Client: What is the target?

Consultant: It is the TRANSPARENT TESTA 9-like protein from Arachis, or possibly one domain of it. The target sequence is MLDISENSRIEAPLLQYLSIMIQNMDNEHAIYYCFSNGYINSIILHPYELDGGDLAPYYMSFLRAVSGKINRDTLCLLVNVHGDAVVSFPLYTEALRFAHHEEKMIQTVVRTIALNIYNGLRFICYHFTIYLITSSSSRWGKKHD

Client: Where is the site, and what do we start from?

Consultant: The site is a mostly helical surface near the target's N-terminus, with a few adjoining loop residues. Every structure and binding outcome here is a computed prediction, with nothing measured.

Client: Our starting design, a 68-residue minibinder, is ENPVFKYFQYFLKFIPKVLDSKDPSDIKKIVEEFEKWIEENSDDGDGDFNEKIEFRIKQFVKHLLSEL

Here is the predicted structure of the unmutated complex.
């Protein structure tokens, strides 16, 4: 008998509750300090089993919740930068993996995440904008019709 | 600073530990230690905001334990 992974039973409610808590944070001070310890990026980068299961919607909802709390101050806590160069942006790169997902709802979530990131970048330097455009072009050009 | 920051930050620290665990019994121990920490670190702080975060964390713990 092949059961759904026990990790999925734990990971789905974990992501769901965390998403709800983040969505309900209205205090900018609280948001800033919650994002400042790197745990959000650790949670994003955990190797979930997203193929063939039902975990992907919970994961994408979590990414959307995080993206919804992006502002001028918190964006830099989610992006790893050295000098003027972006080293990594886990929220963005993980969301892009789902840009051509078969389910329309997930594609819509990716667009929402991208919009939230773009709006945060309006108050930051040109280099972030170029990085995002270049990464997006590569991903968008890969998939079929 | 704000007591709700303490609970939520610790919750965020706790999450990777749960994710990295492979064994349900280890996950249960981690969740029970977190529950104990919540009880030991509940103080006389601001009522409404702490109550909302603490309540949601307790619901989460109860849900996790029911899955184990």

Taking it as the first parent, what does L12I do?

Consultant: Predicted binding is essentially unchanged, so the substitution is dropped. The parent has no reliable docking position. In the mutant, Ile12 on the binder's first helix lies against target Leu18, Tyr39 and Ile40, but these contacts bring no clear advantage.

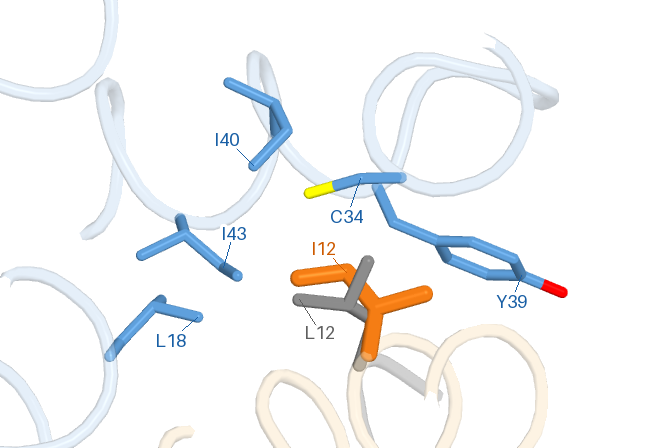
L12I near target Leu18, Tyr39 and Ile40, with the old side chain in gray, the new one in orange and target residues in blue. Throughout, dashed lines are the polar contacts of just the one model drawn; the text counts only contacts that most of the models share.

Client: What about E67A?

Consultant: Predicted affinity stays level, and the parent stands. This removes a negative charge from the end of the binder's third helix. Neither version docks convincingly, so it says little about what the position needs.

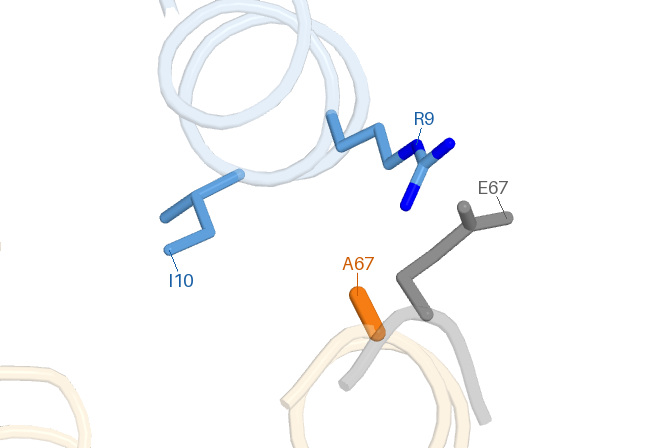
E67A with target Arg9 and Ile10.

Client: And E1R?

Consultant: It is predicted to bind about as well as the parent and is set aside. Reversing the charge in the binder's N-terminal loop leaves the binding mode just as uncertain.

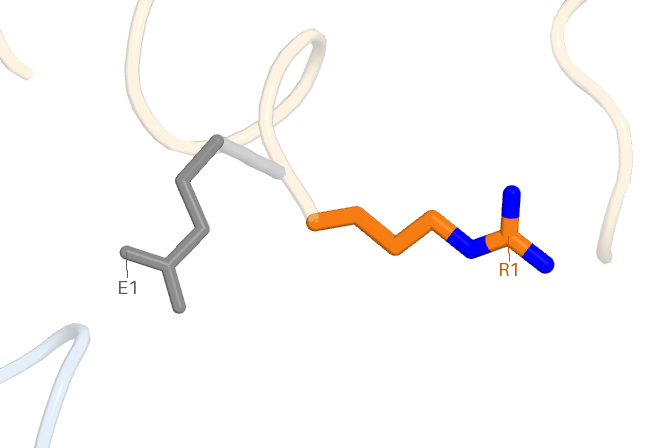
E1R, with the old binder laid onto the new pose and no target residue near enough to draw.

Client: How does F60L fare?

Consultant: It is predicted to stabilize the complex greatly, and this mutant becomes the parent. The binder now has a defined position, with Leu60 on its third helix resting against target Pro13, Leu14 and Tyr17. Both side chains are hydrophobic, so shape probably matters: leucine may fit where a larger, rigid ring cannot.

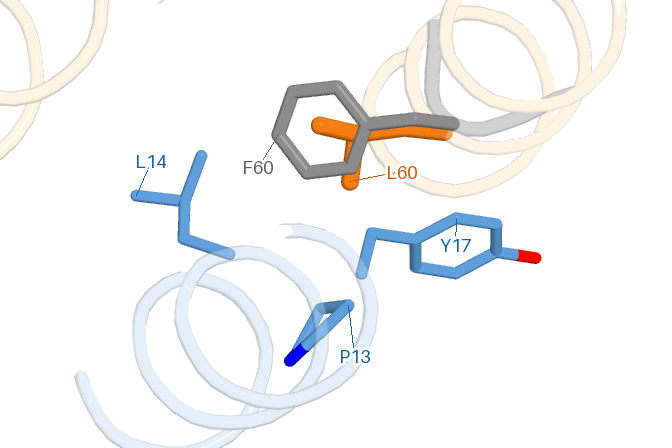
F60L with target Pro13, Leu14 and Tyr17.

Client: What happens with R56M?

Consultant: Predicted binding hardly moves, so Arg56 stays. From the third helix, arginine lies against target Ile20 and Met21. Methionine keeps both and adds Tyr17. The charge seems dispensable, but a flexible nonpolar chain offers no evident benefit.

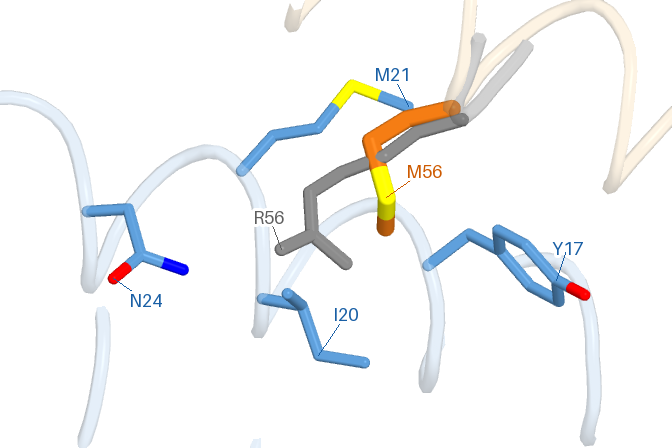
R56M with target Tyr17, Ile20, Met21 and Asn24.

Client: And E67D?

Consultant: Predicted affinity falls sharply, and the substitution is discarded. In this parent, binder Glu67 leans on target Arg9 and forms a salt bridge with it. Aspartate has the same charge but is one carbon shorter, and only grazes the arginine. Lost reach is a likely cause, and aspartate's poorer fit to helices may add to it.

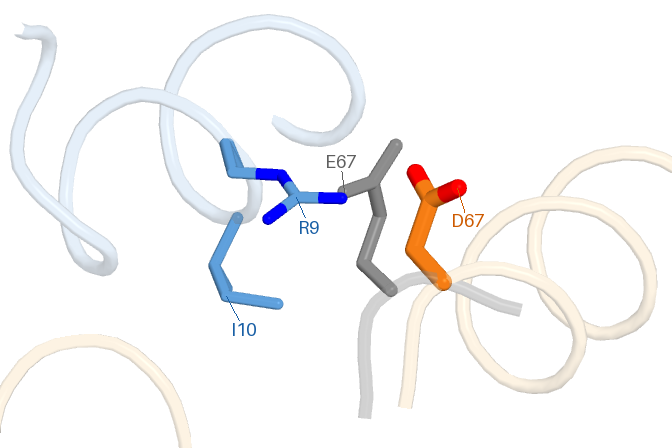
E67D with target Arg9 and Ile10.

Client: What does L60D do?

Consultant: This mutant is predicted to bind much more weakly, so Leu60 remains. The leucine's contacts with target Pro13, Leu14 and Tyr17 give way to a binder with no dependable placement. Burying a carboxylate against that largely nonpolar patch would be costly. Taken with phenylalanine, this suggests a need for both hydrophobicity and suitable size.

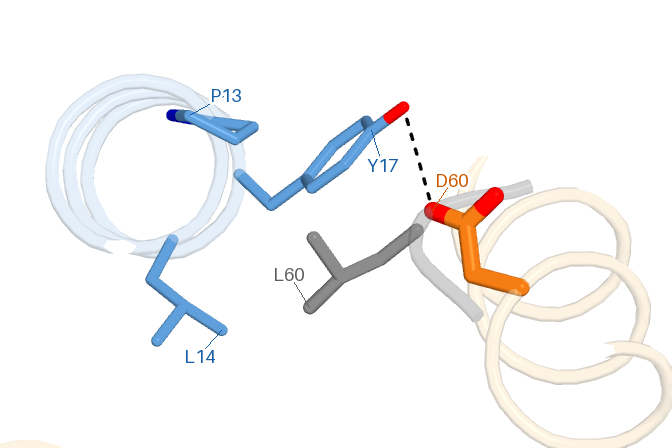
L60D with target Pro13, Leu14 and Tyr17.

Client: How about L19M?

Consultant: Predicted binding is weaker, and the parent is kept. Leu19, on the first helix, meets target Leu14, His46 and Tyr48. Methionine retains these and also reaches Glu11 and Leu15, so touching more residues is no guarantee. Leucine's compact, branched shape may fit better, with less flexibility to give up on binding.

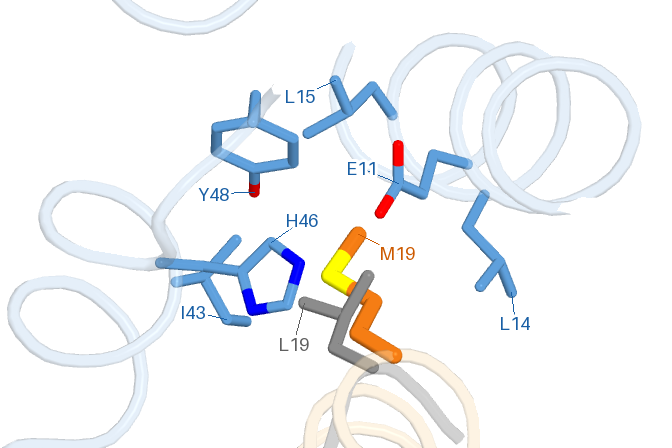
L19M with target Glu11, Leu14, Leu15, His46 and Tyr48.

Client: What is the result of I15L?

Consultant: It is predicted to destabilize the complex and is not carried forward. Ile15, also on the first helix, contacts target Leu14, Leu18 and Ile43, whereas leucine misses Leu18.

Other contacts shift too. Binder Phe8 gains target Ile22, and binder Phe11 gains Leu14 and Tyr17. Meanwhile, binder Leu19 loses target Leu14, and binder Ile53 and Arg56 lose Met21. Moving the side chain's branch point appears to alter how the helices sit.

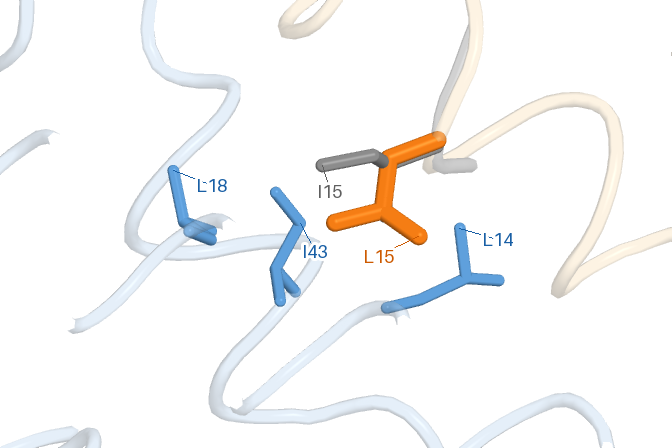
I15L with target Leu14, Leu18 and Ile43.

Client: And P24S?

Consultant: Predicted affinity is about the same, so the parent continues. Pro24, on the second helix, touches target Met1 and Leu2, while serine makes no lasting contact. The proline's packing apparently contributes little.

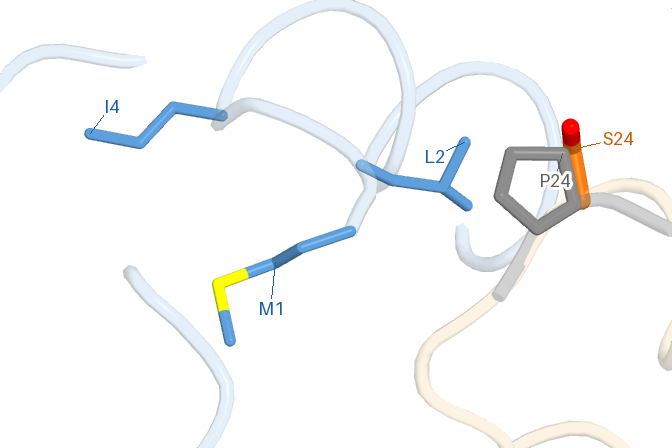
P24S with target Met1, Leu2 and Ile4.

Client: What comes of L19K?

Consultant: Predicted binding is far weaker, and Leu19 is retained. With lysine replacing the leucine that lay against target Leu14, His46 and Tyr48, the binder no longer docks reliably. A charged tip is probably hard to accommodate there. As with methionine, a long, flexible chain seems a poor stand-in.

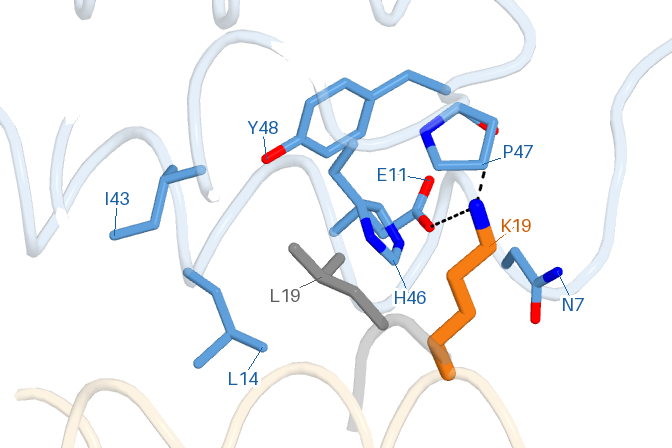
L19K with target Glu11, Leu14, His46 and Tyr48.

Client: How does P24R compare?

Consultant: It is predicted to bind more tightly and becomes the parent. Arginine gives up proline's contact with target Met1, keeps Leu2 and forms a salt bridge with Glu6. Binder Leu19 also picks up target Glu11. Since serine made no difference, the benefit likely comes from arginine's reach and charge rather than from removing proline.

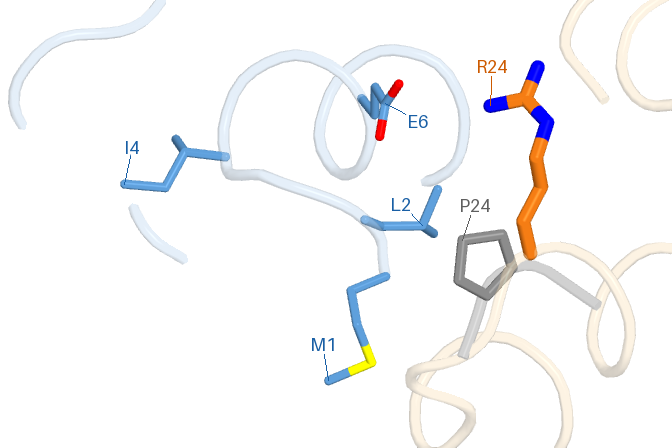
P24R with target Met1, Leu2 and Glu6.

Client: What about I57A?

Consultant: The complex is predicted to be about equally stable, and Ile57 stays. On the third helix, isoleucine touches target Met21, while alanine just brushes Tyr17. Binder Phe8 gains target Leu18, Ile22 and Cys34, but binder Phe5, Leu19 and Ile27 lose target His29, Leu14 and Leu2, respectively. These shifts may offset one another, and bulk at position 57 does not look essential.

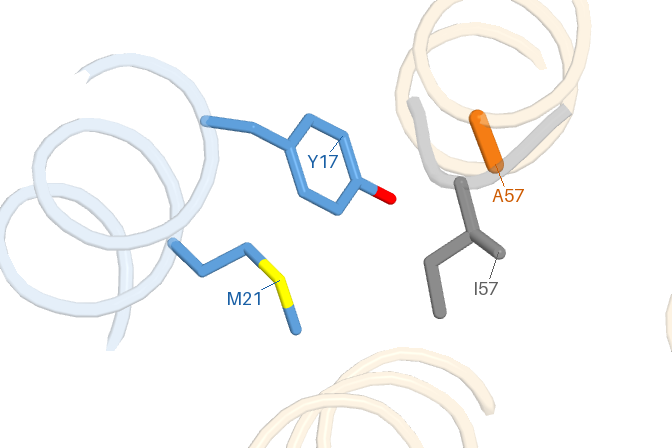
I57A with target Tyr17 and Met21.

Client: And F8Q?

Consultant: Predicted affinity rises, making this mutant the parent. On the first helix, glutamine contacts target Met21 and Met25 just as phenylalanine does, so those contacts do not explain the gain.

Elsewhere, binder Phe11 gains target Tyr17, Phe14 gains target Leu14, and Leu19 gains target Ile43, while binder Arg56 and Ile57 lose Met21. A slimmer side chain may let the first helix settle more closely.

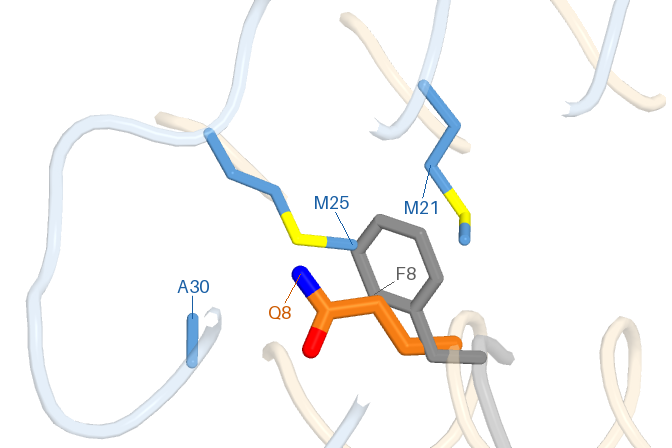
F8Q with target Met21, Met25 and Ala30.

Client: What does R56I do?

Consultant: It is predicted to stabilize the complex, so it joins the parent. Here binder Arg56 contacts target Tyr17 and Ile20, and isoleucine adds Met21. Binder Gln8 now hydrogen-bonds to the backbone of target Ala30 and touches Cys34, and binder Gln9 bonds to the backbone of Tyr33. The salt bridge from binder Glu67 to target Arg9 is lost.

Methionine reached the same residues without benefit, so isoleucine's compact branching may matter more than hydrophobicity alone. That is tentative, because the two mutants have different parents.

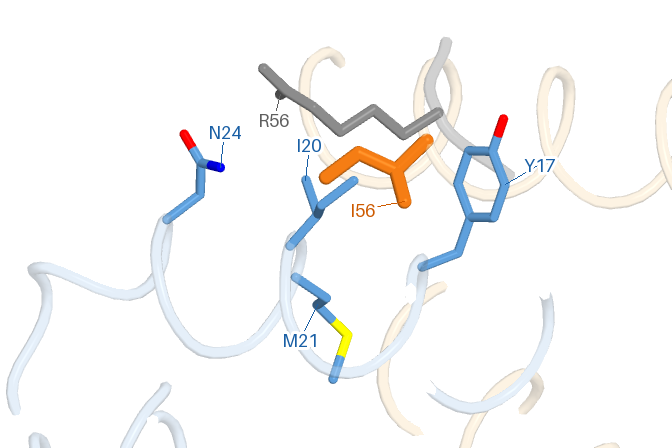
R56I with target Tyr17, Ile20 and Met21.

Client: And Q9D?

Consultant: Predicted binding is much the same, and Gln9 is kept. From the first helix, glutamine hydrogen-bonds to target Asn37 and the backbone of Tyr33. Aspartate instead lies against Tyr33 and hydrogen-bonds to its side chain, while binder Pro16 loses target Ile43. One polar arrangement seems able to replace the other.

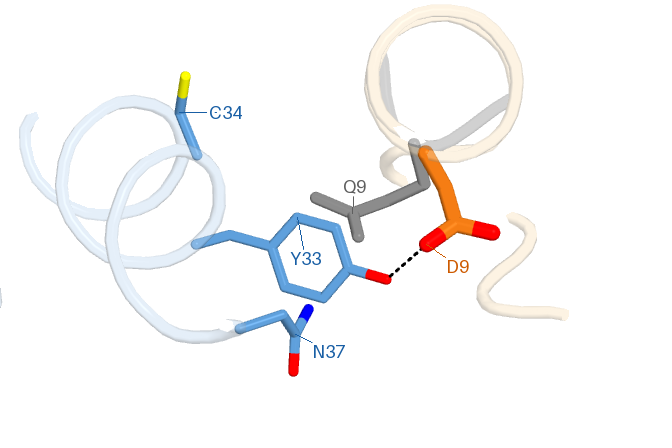
Q9D with target Tyr33, Cys34 and Asn37.

Client: Which design is best overall?

Consultant: The one carrying F8Q+P24R+R56I+F60L. It is predicted to bind far more tightly than the start, with a confidently modelled interface. Its sequence is ENPVFKYQQYFLKFIPKVLDSKDRSDIKKIVEEFEKWIEENSDDGDGDFNEKIEFIIKQLVKHLLSEL

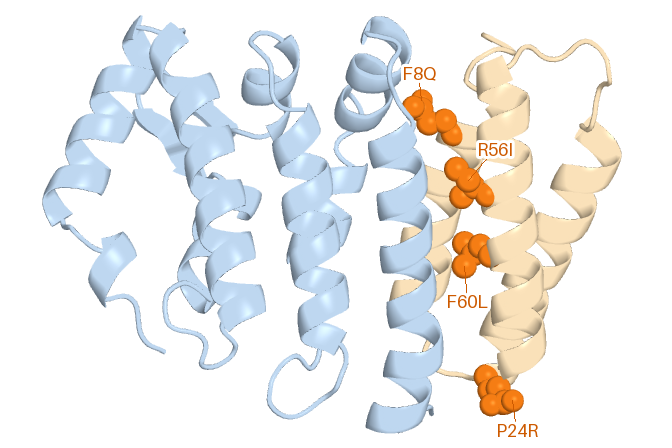
The final complex, with the target in pale blue, the binder in pale orange and side chains that differ from the start as orange spheres.

Client: So what does this target want from a binder?

Consultant: The predictions favor two helices presenting well-fitted hydrophobic side chains. On the third helix, that means Leu60 against target Pro13, Leu14 and Tyr17, and Ile56 against Tyr17, Ile20 and Met21. On the first, it means Ile15 against target Leu18 and Ile43, and Leu19 against Leu14, His46 and Tyr48. Binder Phe11 and Leu12 extend this surface over target Met21 and its neighbors.

Around that core, they favor polar residues with enough reach. Binder Gln8 bonds to the target backbone, and position 9 accepts glutamine or aspartate. Arginine is preferred at 24 and glutamate over aspartate at 67, although neither salt bridge persists in the final model.

They argue against aspartate at 60 or lysine at 19, against phenylalanine at 8 or 60, and against even the conservative I15L and L19M. On this surface, a side chain's shape appears to count as much as its hydrophobicity.